# Substitutions in a minibinder against an Imm21 family immunity protein

The target was an Imm21 family immunity protein from Roseobacteraceae, or possibly one domain of it. Its binding site consisted mostly of loops and strands, with hydrophobic patches, exposed backbone and several acidic side chains.

Target sequence: MTTSYDWIDTAGGPFLLIEEDLLPSWRGTEGWTFETHGDDDSDYSRACEVQDWVAPITCGTGLAYVLGGDVGALTWIETQGFDGGFLVQWLGIDDEAEILPALRSPQMTELLASDKAEKCTITVKEPGALRLLQAAEIGDNIVAPTLSLRLQAGTYRVSSACSETETLIIIVRRLMRQELSMHPDP

Starting binder, 94 residues: NEEFIKQIAVRVVLMLFDLGKNIVRVIEFAAHKIRVVLEKAIEEGATSEEGIEETVEKIKEIIEKAKEEIKELIEKYKEKIKEYLKKQLEKAAQ

In silico complex, binder last:
Amino acid sequence: MTTSYDWIDTAGGPFLLIEEDLLPSWRGTEGWTFETHGDDDSDYSRACEVQDWVAPITCGTGLAYVLGGDVGALTWIETQGFDGGFLVQWLGIDDEAEILPALRSPQMTELLASDKAEKCTITVKEPGALRLLQAAEIGDNIVAPTLSLRLQAGTYRVSSACSETETLIIIVRRLMRQELSMHPDP
Amino acid sequence: NEEFIKQIAVRVVLMLFDLGKNIVRVIEFAAHKIRVVLEKAIEEGATSEEGIEETVEKIKEIIEKAKEEIKELIEKYKEKIKEYLKKQLEKAAQ
């Protein structure tokens, strides 16, 4: 349990979740120039077109996941057991001590279960191999801070929403590992 | 050499865009807090001279905090750009 959060920033574009073996295939701003205003085929421009909180994007032989939407620093808050956690994106926070109580509140649980929450699925193939970084990075020449998500392999349900109180506005993406049934139905 | 300089410029431009977007984020949060203060004042019927003055003082505090946060962002990004350029120029000297 941490008393402070490890926040990373973007260059104003989206964040990317990507497994380590796909990193060399992510070319980021390679081919992007200001002169085209992002009207190009770069991986960064493809990622910038994502409007969903979480969406898959092709990367080499597999999928990465773009964390679309707004700007703001992002952190990862893991649960015990490495079977889930929260991606929390800063839109406005008076006191970081309010983050954990907000995540644990009945209001958050209800929000993330509701029709207002965006739902998707992500797959983690290798335990501990999922990396969070800004989409602008070139995968084999990363220069900005990244975070590593210590997650078991498996399929994860992701529920995403913007949570707003008087003193706290955050984008929350909750990852929960899906359990596969090993018992036949009656 | 030209591609090296171009890539540095791209990264600096992106850092400046990030600074701008974060400044907007700070302003938007300040506006949110001002809205909350005004809504509470209306709900409580704070229409006396003292109530209005208290509301204005809360808003001034919100604005002052936003100003300070913006100053800190500018200094942070100046330092980020400086450190990036230093690292790249040292790499070129190799």

All structures and binding changes described here were predicted by computation rather than observed in experiments. Each variant was built on the baseline, the best design up to that point, and compared with it.

## 1. Positions 14 and 36

In binder helix 1, leucine 14 was changed to isoleucine and valine 36 to phenylalanine. Leu14 had rested against target Ala11, Trp32 and Tyr44, and Val36 against target Glu166. Predicted association was on par with the baseline, so neither substitution was kept. Ile14 additionally reached target Gly12 and Thr29, and Phe36 stayed against Glu166. Losses elsewhere, including binder Lys40's salt bridge to Glu166, may have offset any gain.

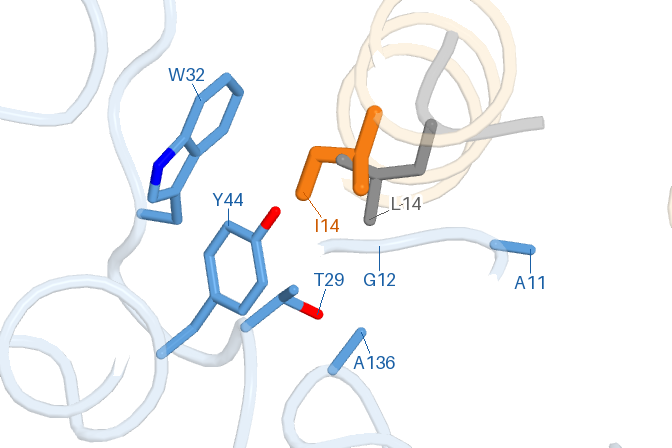
Leucine 14 (gray) to isoleucine (orange), with target residues including Thr29, Trp32 and Tyr44 in blue. Only one of the repeated predictions is pictured each time, with dashes for its possible hydrogen bonds; the text counts only contacts that most of the models share.

## 2. Positions 14 and 36

Binder leucine 14 to isoleucine was next paired with valine 36 to leucine, at the same contacts. With this pair, the target was expected to be held more weakly, and the baseline stood. The complex could not be modelled reliably. Only residue 36 differed from variant 1, suggesting that leucine suited it less than phenylalanine did.

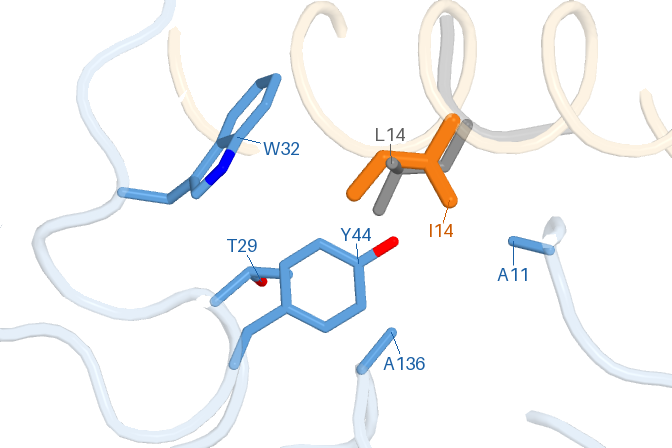
Leucine 14 to isoleucine, with target Ala11, Trp32 and Tyr44.

## 3. Positions 18 and 36

Binder aspartate 18 went to serine, and valine 36, beside target Glu166, to phenylalanine. Asp18 had touched target Thr10 and Ala11 and hydrogen-bonded to the Gly12 backbone. Binding was predicted to be far better, and this variant became the baseline.

Ser18 bonded to the backbones of both Thr10 and Gly12, while Phe36 still met Glu166. Binder Val13 gained contact with target Phe34, and binder Asn22 with target Val71 and Gly72. A small, neutral hydroxyl plausibly fitted this loop better than a carboxylate near target Asp9. Phe36 had also appeared in the tied variant 1, which pointed toward serine, but neither substitution was tested alone.

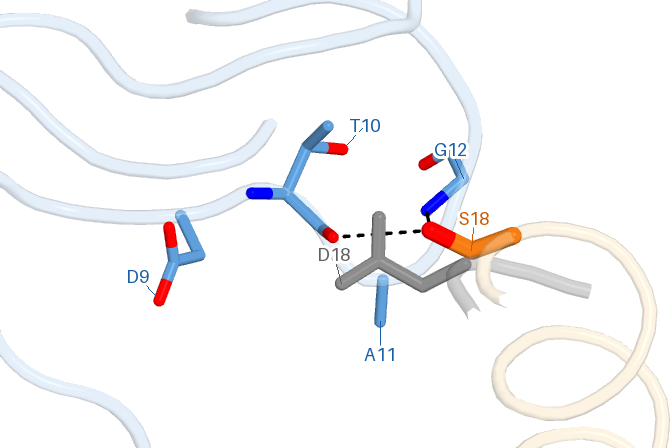
Aspartate 18 to serine, with target Asp9, Thr10, Ala11 and Gly12.

## 4. Position 76

In binder helix 2, lysine 76, which formed a salt bridge with target Asp9, was changed to glutamate. The prediction was weakened binding, and the substitution was dropped. Glu76 placed a negative charge close to Asp9, probably turning attraction into repulsion.

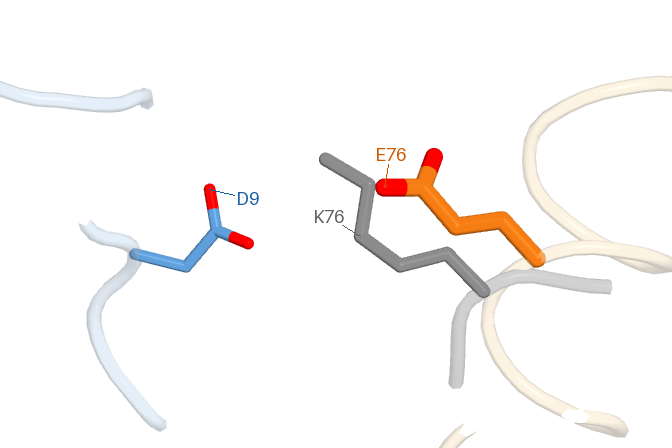
Lysine 76 to glutamate, with target Asp9.

## 5. Positions 25 and 29

In binder helix 1, arginine 25 went to alanine and phenylalanine 29 to glutamine. Arg25 had lain along target Val71, Gly72 and Leu91, bonding to the Leu91 backbone. Phe29 had covered target Gly92, Ile93, Asp94, Thr167 and Ile169. Computed association was strongly disfavored relative to the baseline, which stayed. No dependable binding geometry emerged. Both substitutions likely removed useful packing, in shares that could not be separated.

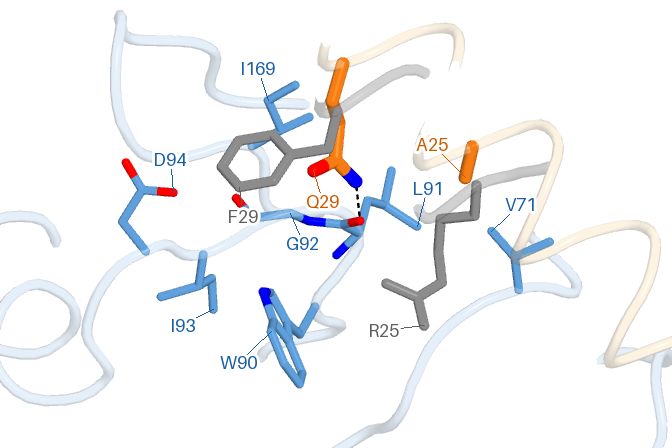
Arginine 25 to alanine and phenylalanine 29 to glutamine, with target Val71, Leu91, Ile93 and Ile169.

## 6. Positions 11 and 36

Binder arginine 11 was changed to alanine, and phenylalanine 36, against target Glu166, to methionine. Arg11 had touched target Thr29 and formed a salt bridge with Glu137. The modelled hold on the target was weaker, and the pair was discarded. Met36 still reached Glu166, but Ala11 had no lasting partner, making the lost salt bridge a plausible but unproven cause.

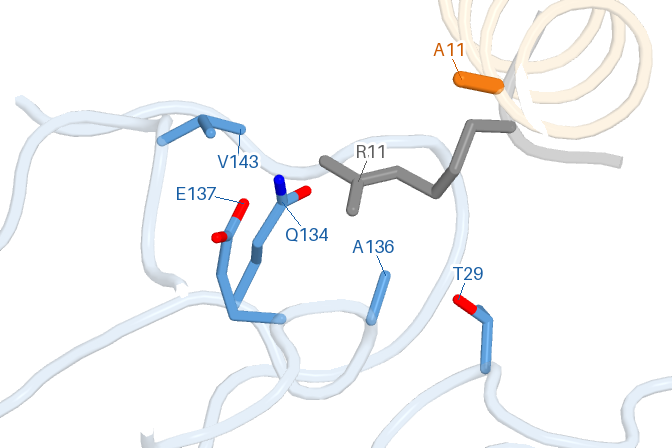
Arginine 11 to alanine, with target Thr29, Ala136 and Glu137.

## 7. Position 10

Binder valine 10, which leaned on target Trp32, went to isoleucine. Binding was expected to be comparable, so valine stayed. Ile10 also reached target Thr29 and Phe34, but binder Ser18 lost its bond to target Gly12, among other losses that perhaps cancelled the added packing.

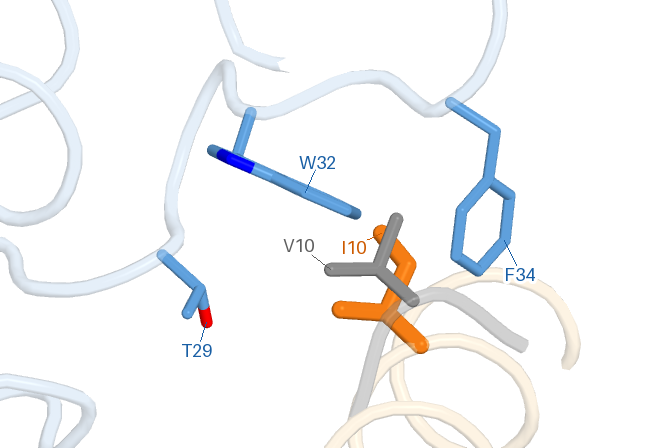
Valine 10 to isoleucine, with target Thr29, Trp32 and Phe34.

## 8. Positions 80 and 91

In binder helix 2, lysines 80 and 91 were both changed to arginine. Lys80 had grazed target Asp9 and Thr10, and Lys91 had hydrogen-bonded to target Asn141. Predicted binding was essentially unchanged, and the lysines remained. Arg80 formed a salt bridge with Asp9, and Arg91 kept the Asn141 bond. The contacts did not explain the lack of benefit.

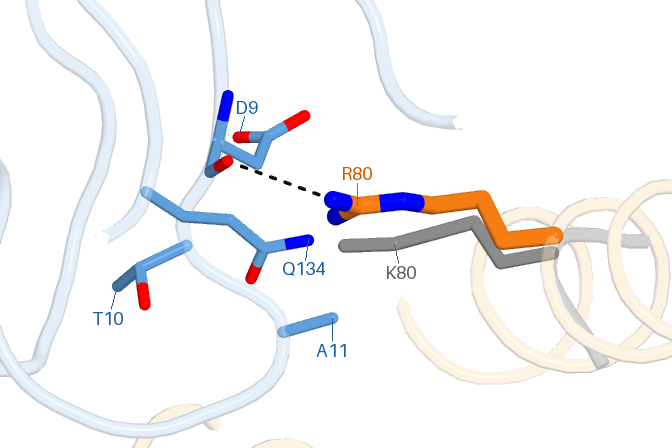
Lysine 80 to arginine, with target Asp9, Thr10 and Ala11.

## 9. Positions 29 and 87

Binder phenylalanine 29, over target Ile93 and Ile169, went to histidine, and binder lysine 87, bonded to the target Val143 backbone, to glycine. Modelled association was heavily disfavored, and neither was retained. His29 lost target Asp94 and Thr167, and Gly87 made no persistent contact. The smaller, more polar ring may have covered the patch poorly, and glycine may have loosened helix 2.

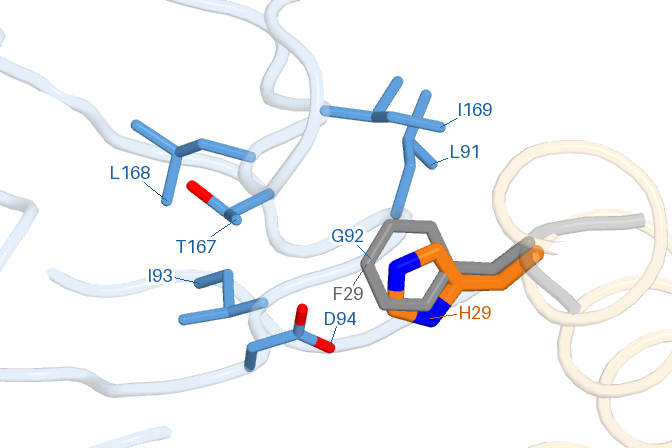
Phenylalanine 29 to histidine, with target Gly92, Ile93 and Ile169.

## 10. Positions 15 and 29

Binder methionine 15 was changed to isoleucine and phenylalanine 29 to methionine. Met15 had only brushed target Ala11, whereas Phe29 had covered the target's Ile93 patch. The target was predicted to be held far more weakly, and the baseline stood. The binder's placement was uncertain. A flexible chain may have been a poor substitute for a flat ring, though Ile15 could have contributed.

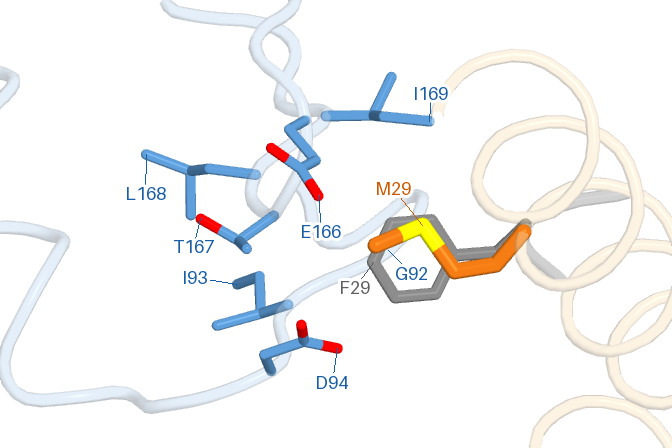
Phenylalanine 29 to methionine, with target Ile93, Thr167 and Ile169.

## 11. Position 33

Binder lysine 33, salt-bridged to target Asp94, went to tyrosine. Binding was expected to be far poorer, so lysine stayed. No trustworthy complex was obtained, but a bulky neutral ring presumably could not replace the charge pairing.

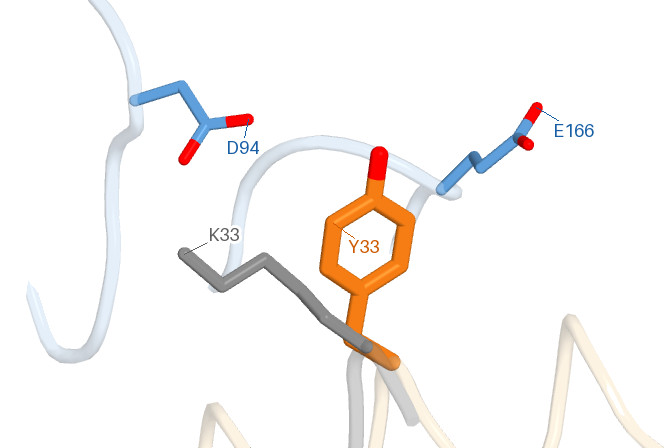
Lysine 33 to tyrosine, with target Asp94 and Glu166.

## 12. Positions 14 and 91

Binder leucine 14 was changed to tyrosine and lysine 91 to leucine. Leu14 had sat against target Trp32 and Tyr44, and Lys91 had bonded to target Asn141. The computed result was greatly weakened binding, and both were dropped. Tyr14 hydrogen-bonded to target Tyr44 and the Gly13 backbone but left Trp32, while Leu91 lost Asn141. Either loss may have outweighed the new bonds.

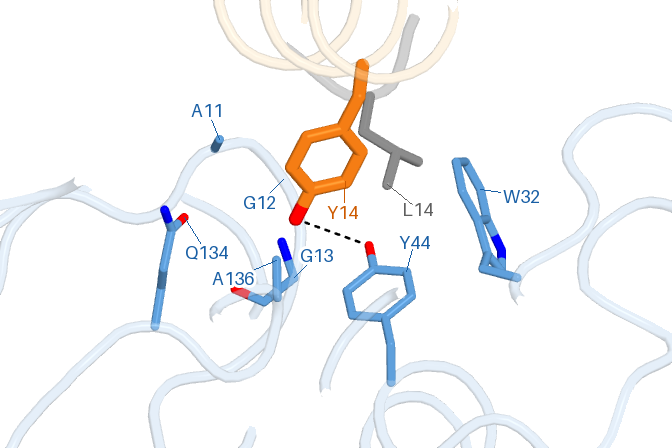
Leucine 14 to tyrosine, with target Gly13, Trp32 and Tyr44.

## 13. Positions 11 and 29

Binder arginine 11, the partner of target Glu137, went to leucine, and binder phenylalanine 29, on the target's Ile93 patch, to isoleucine. Predicted association was strongly disfavored, leaving the baseline in place. The new contacts could not be assigned reliably. Loss of the charge, the ring or both was probably responsible.

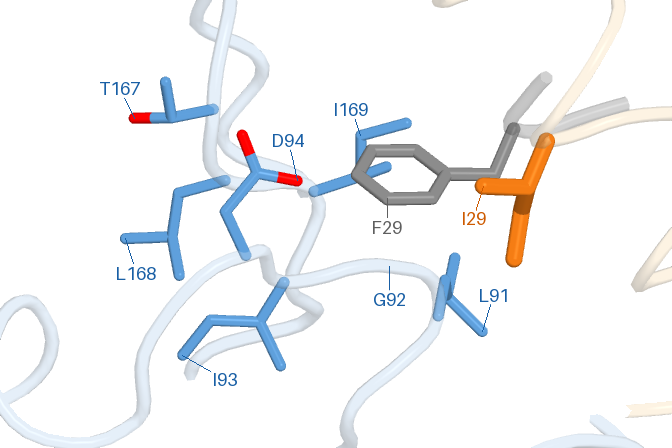
Phenylalanine 29 to isoleucine, with target Gly92, Ile93 and Ile169.

## 14. Positions 22 and 29

Binder asparagine 22 was changed to serine and phenylalanine 29 to leucine. Asn22 had touched target Val71 and bonded to the Gly72 backbone, and Phe29 had covered its usual patch. The expected hold on the target was much weaker, and the pair was set aside. No convincing bound arrangement emerged. Hydrophobicity alone seemed insufficient at position 29, although shortening residue 22 confounded that reading.

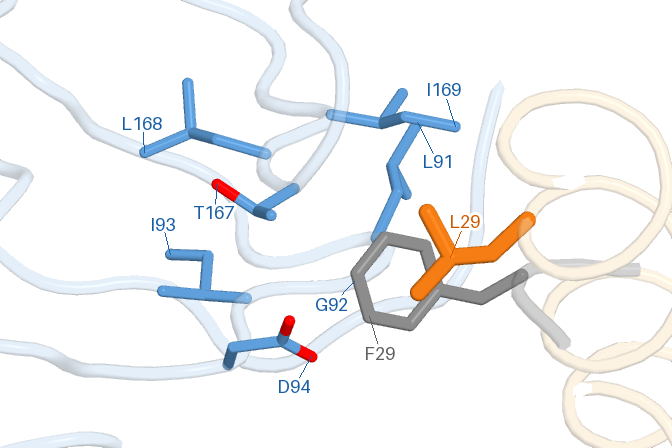
Phenylalanine 29 to leucine, with target Ile93, Asp94 and Ile169.

## 15. Positions 33 and 77

Binder lysine 33 and tyrosine 77 both went to histidine. Lys33 had paired with target Asp94, and Tyr77 had skimmed target Thr10. Binding was predicted to be far poorer, and neither was kept. His33 only grazed Asp94, and His77 had no stable contact. Histidine is shorter than lysine and mostly uncharged, so the lost salt bridge was a likely cause, consistent with variant 11.

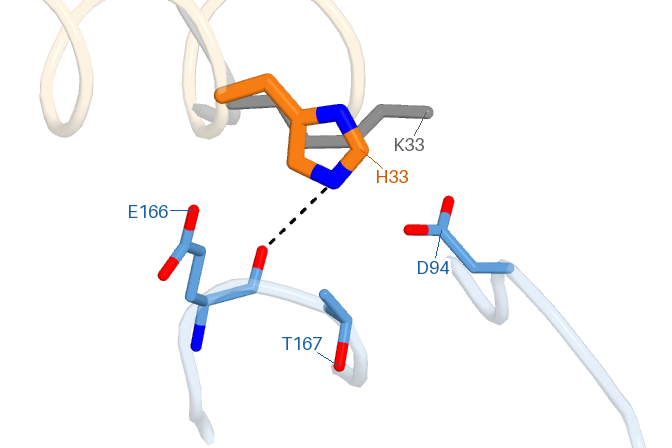
Lysine 33 to histidine, with target Asp94, Glu166 and Thr167.

## 16. Position 40

Binder lysine 40, which had no sustained target contact in the baseline, was changed to arginine. The prediction was improved binding, and this variant became the baseline. Arg40 formed a salt bridge with target Glu166, as Lys40 had in the starting design. Arginine's longer reach and broad charged group probably made that pairing easier to maintain.

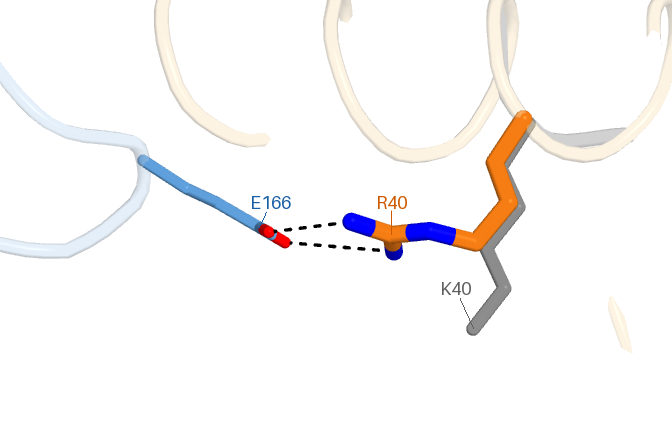
Lysine 40 to arginine, with target Glu166.

## 17. Positions 14 and 29

Binder leucine 14, against target Trp32 and Tyr44, went to isoleucine, and binder phenylalanine 29, on the target's Ile93 patch, to tyrosine. Computed association was favored over the baseline, and both were carried forward.

Ile14 added target Thr29. Tyr29 kept the ring against target Gly92, Ile93, Thr167 and Ile169 while hydrogen-bonding to Asp94 and the Thr167 backbone. Binder helix 2 also gained packing against target Ala11 and Val143. Adding a hydroxyl without giving up the ring plausibly helped, though neither substitution was isolated.

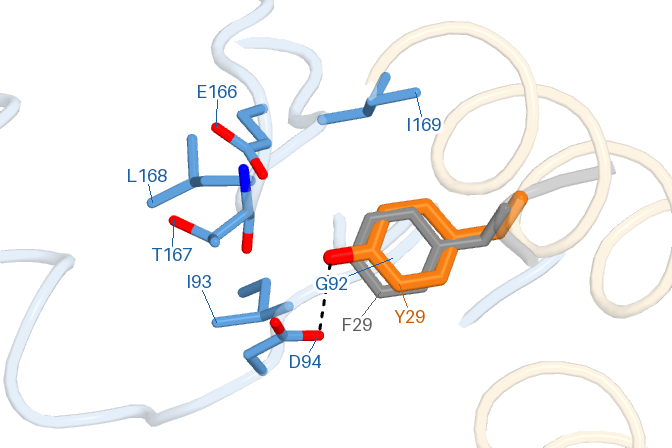
Phenylalanine 29 to tyrosine, with target Ile93, Asp94, Thr167 and Ile169.

## The resulting design and the target's preferences

Variant 17 was the best overall, with predicted binding far better than the start and a confidently modelled interface. Its new residues were Ile14, Ser18, Tyr29, Phe36 and Arg40.

Final sequence: NEEFIKQIAVRVVIMLFSLGKNIVRVIEYAAHKIRFVLERAIEEGATSEEGIEETVEKIKEIIEKAKEEIKELIEKYKEKIKEYLKKQLEKAAQ

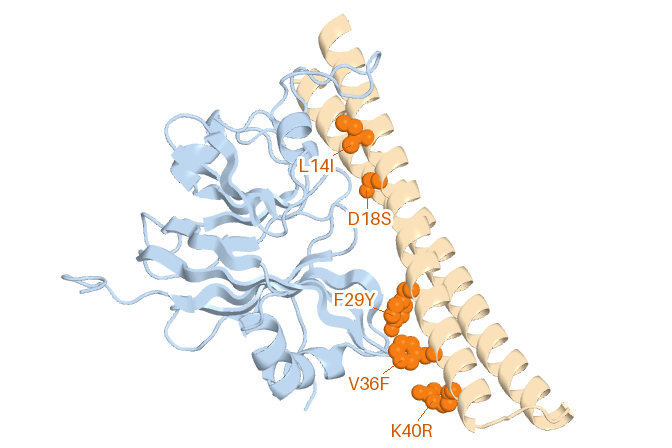
The final complex, with the target pale blue, the binder pale orange and side chains that differ from the start as orange spheres.

The predictions favored an interface carried mainly by binder helix 1. It had a branched aliphatic residue at 14 against target Trp32 and Tyr44, a small hydrogen-bonding residue at 18, and a six-membered aromatic ring at 29, tyrosine in the best design. Binder Asn22, Arg25 and His32 bonded to target backbone and binder Phe36 lay against target Glu166, though their individual importance remained uncertain.

The predictions also favored positive binder residues facing the target's acids: Lys33 at Asp94, Arg40 at Glu166 and, from helix 2, Lys76 at Asp9. They argued against reversing the charge at 76 or removing it at 33. On the weaker evidence of paired substitutions, they also disfavored histidine or nonaromatic residues at 29, tyrosine at 14, leucine at 36 and loss of Arg11. Extra contacts at binder positions 10 and 80 brought no predicted gain.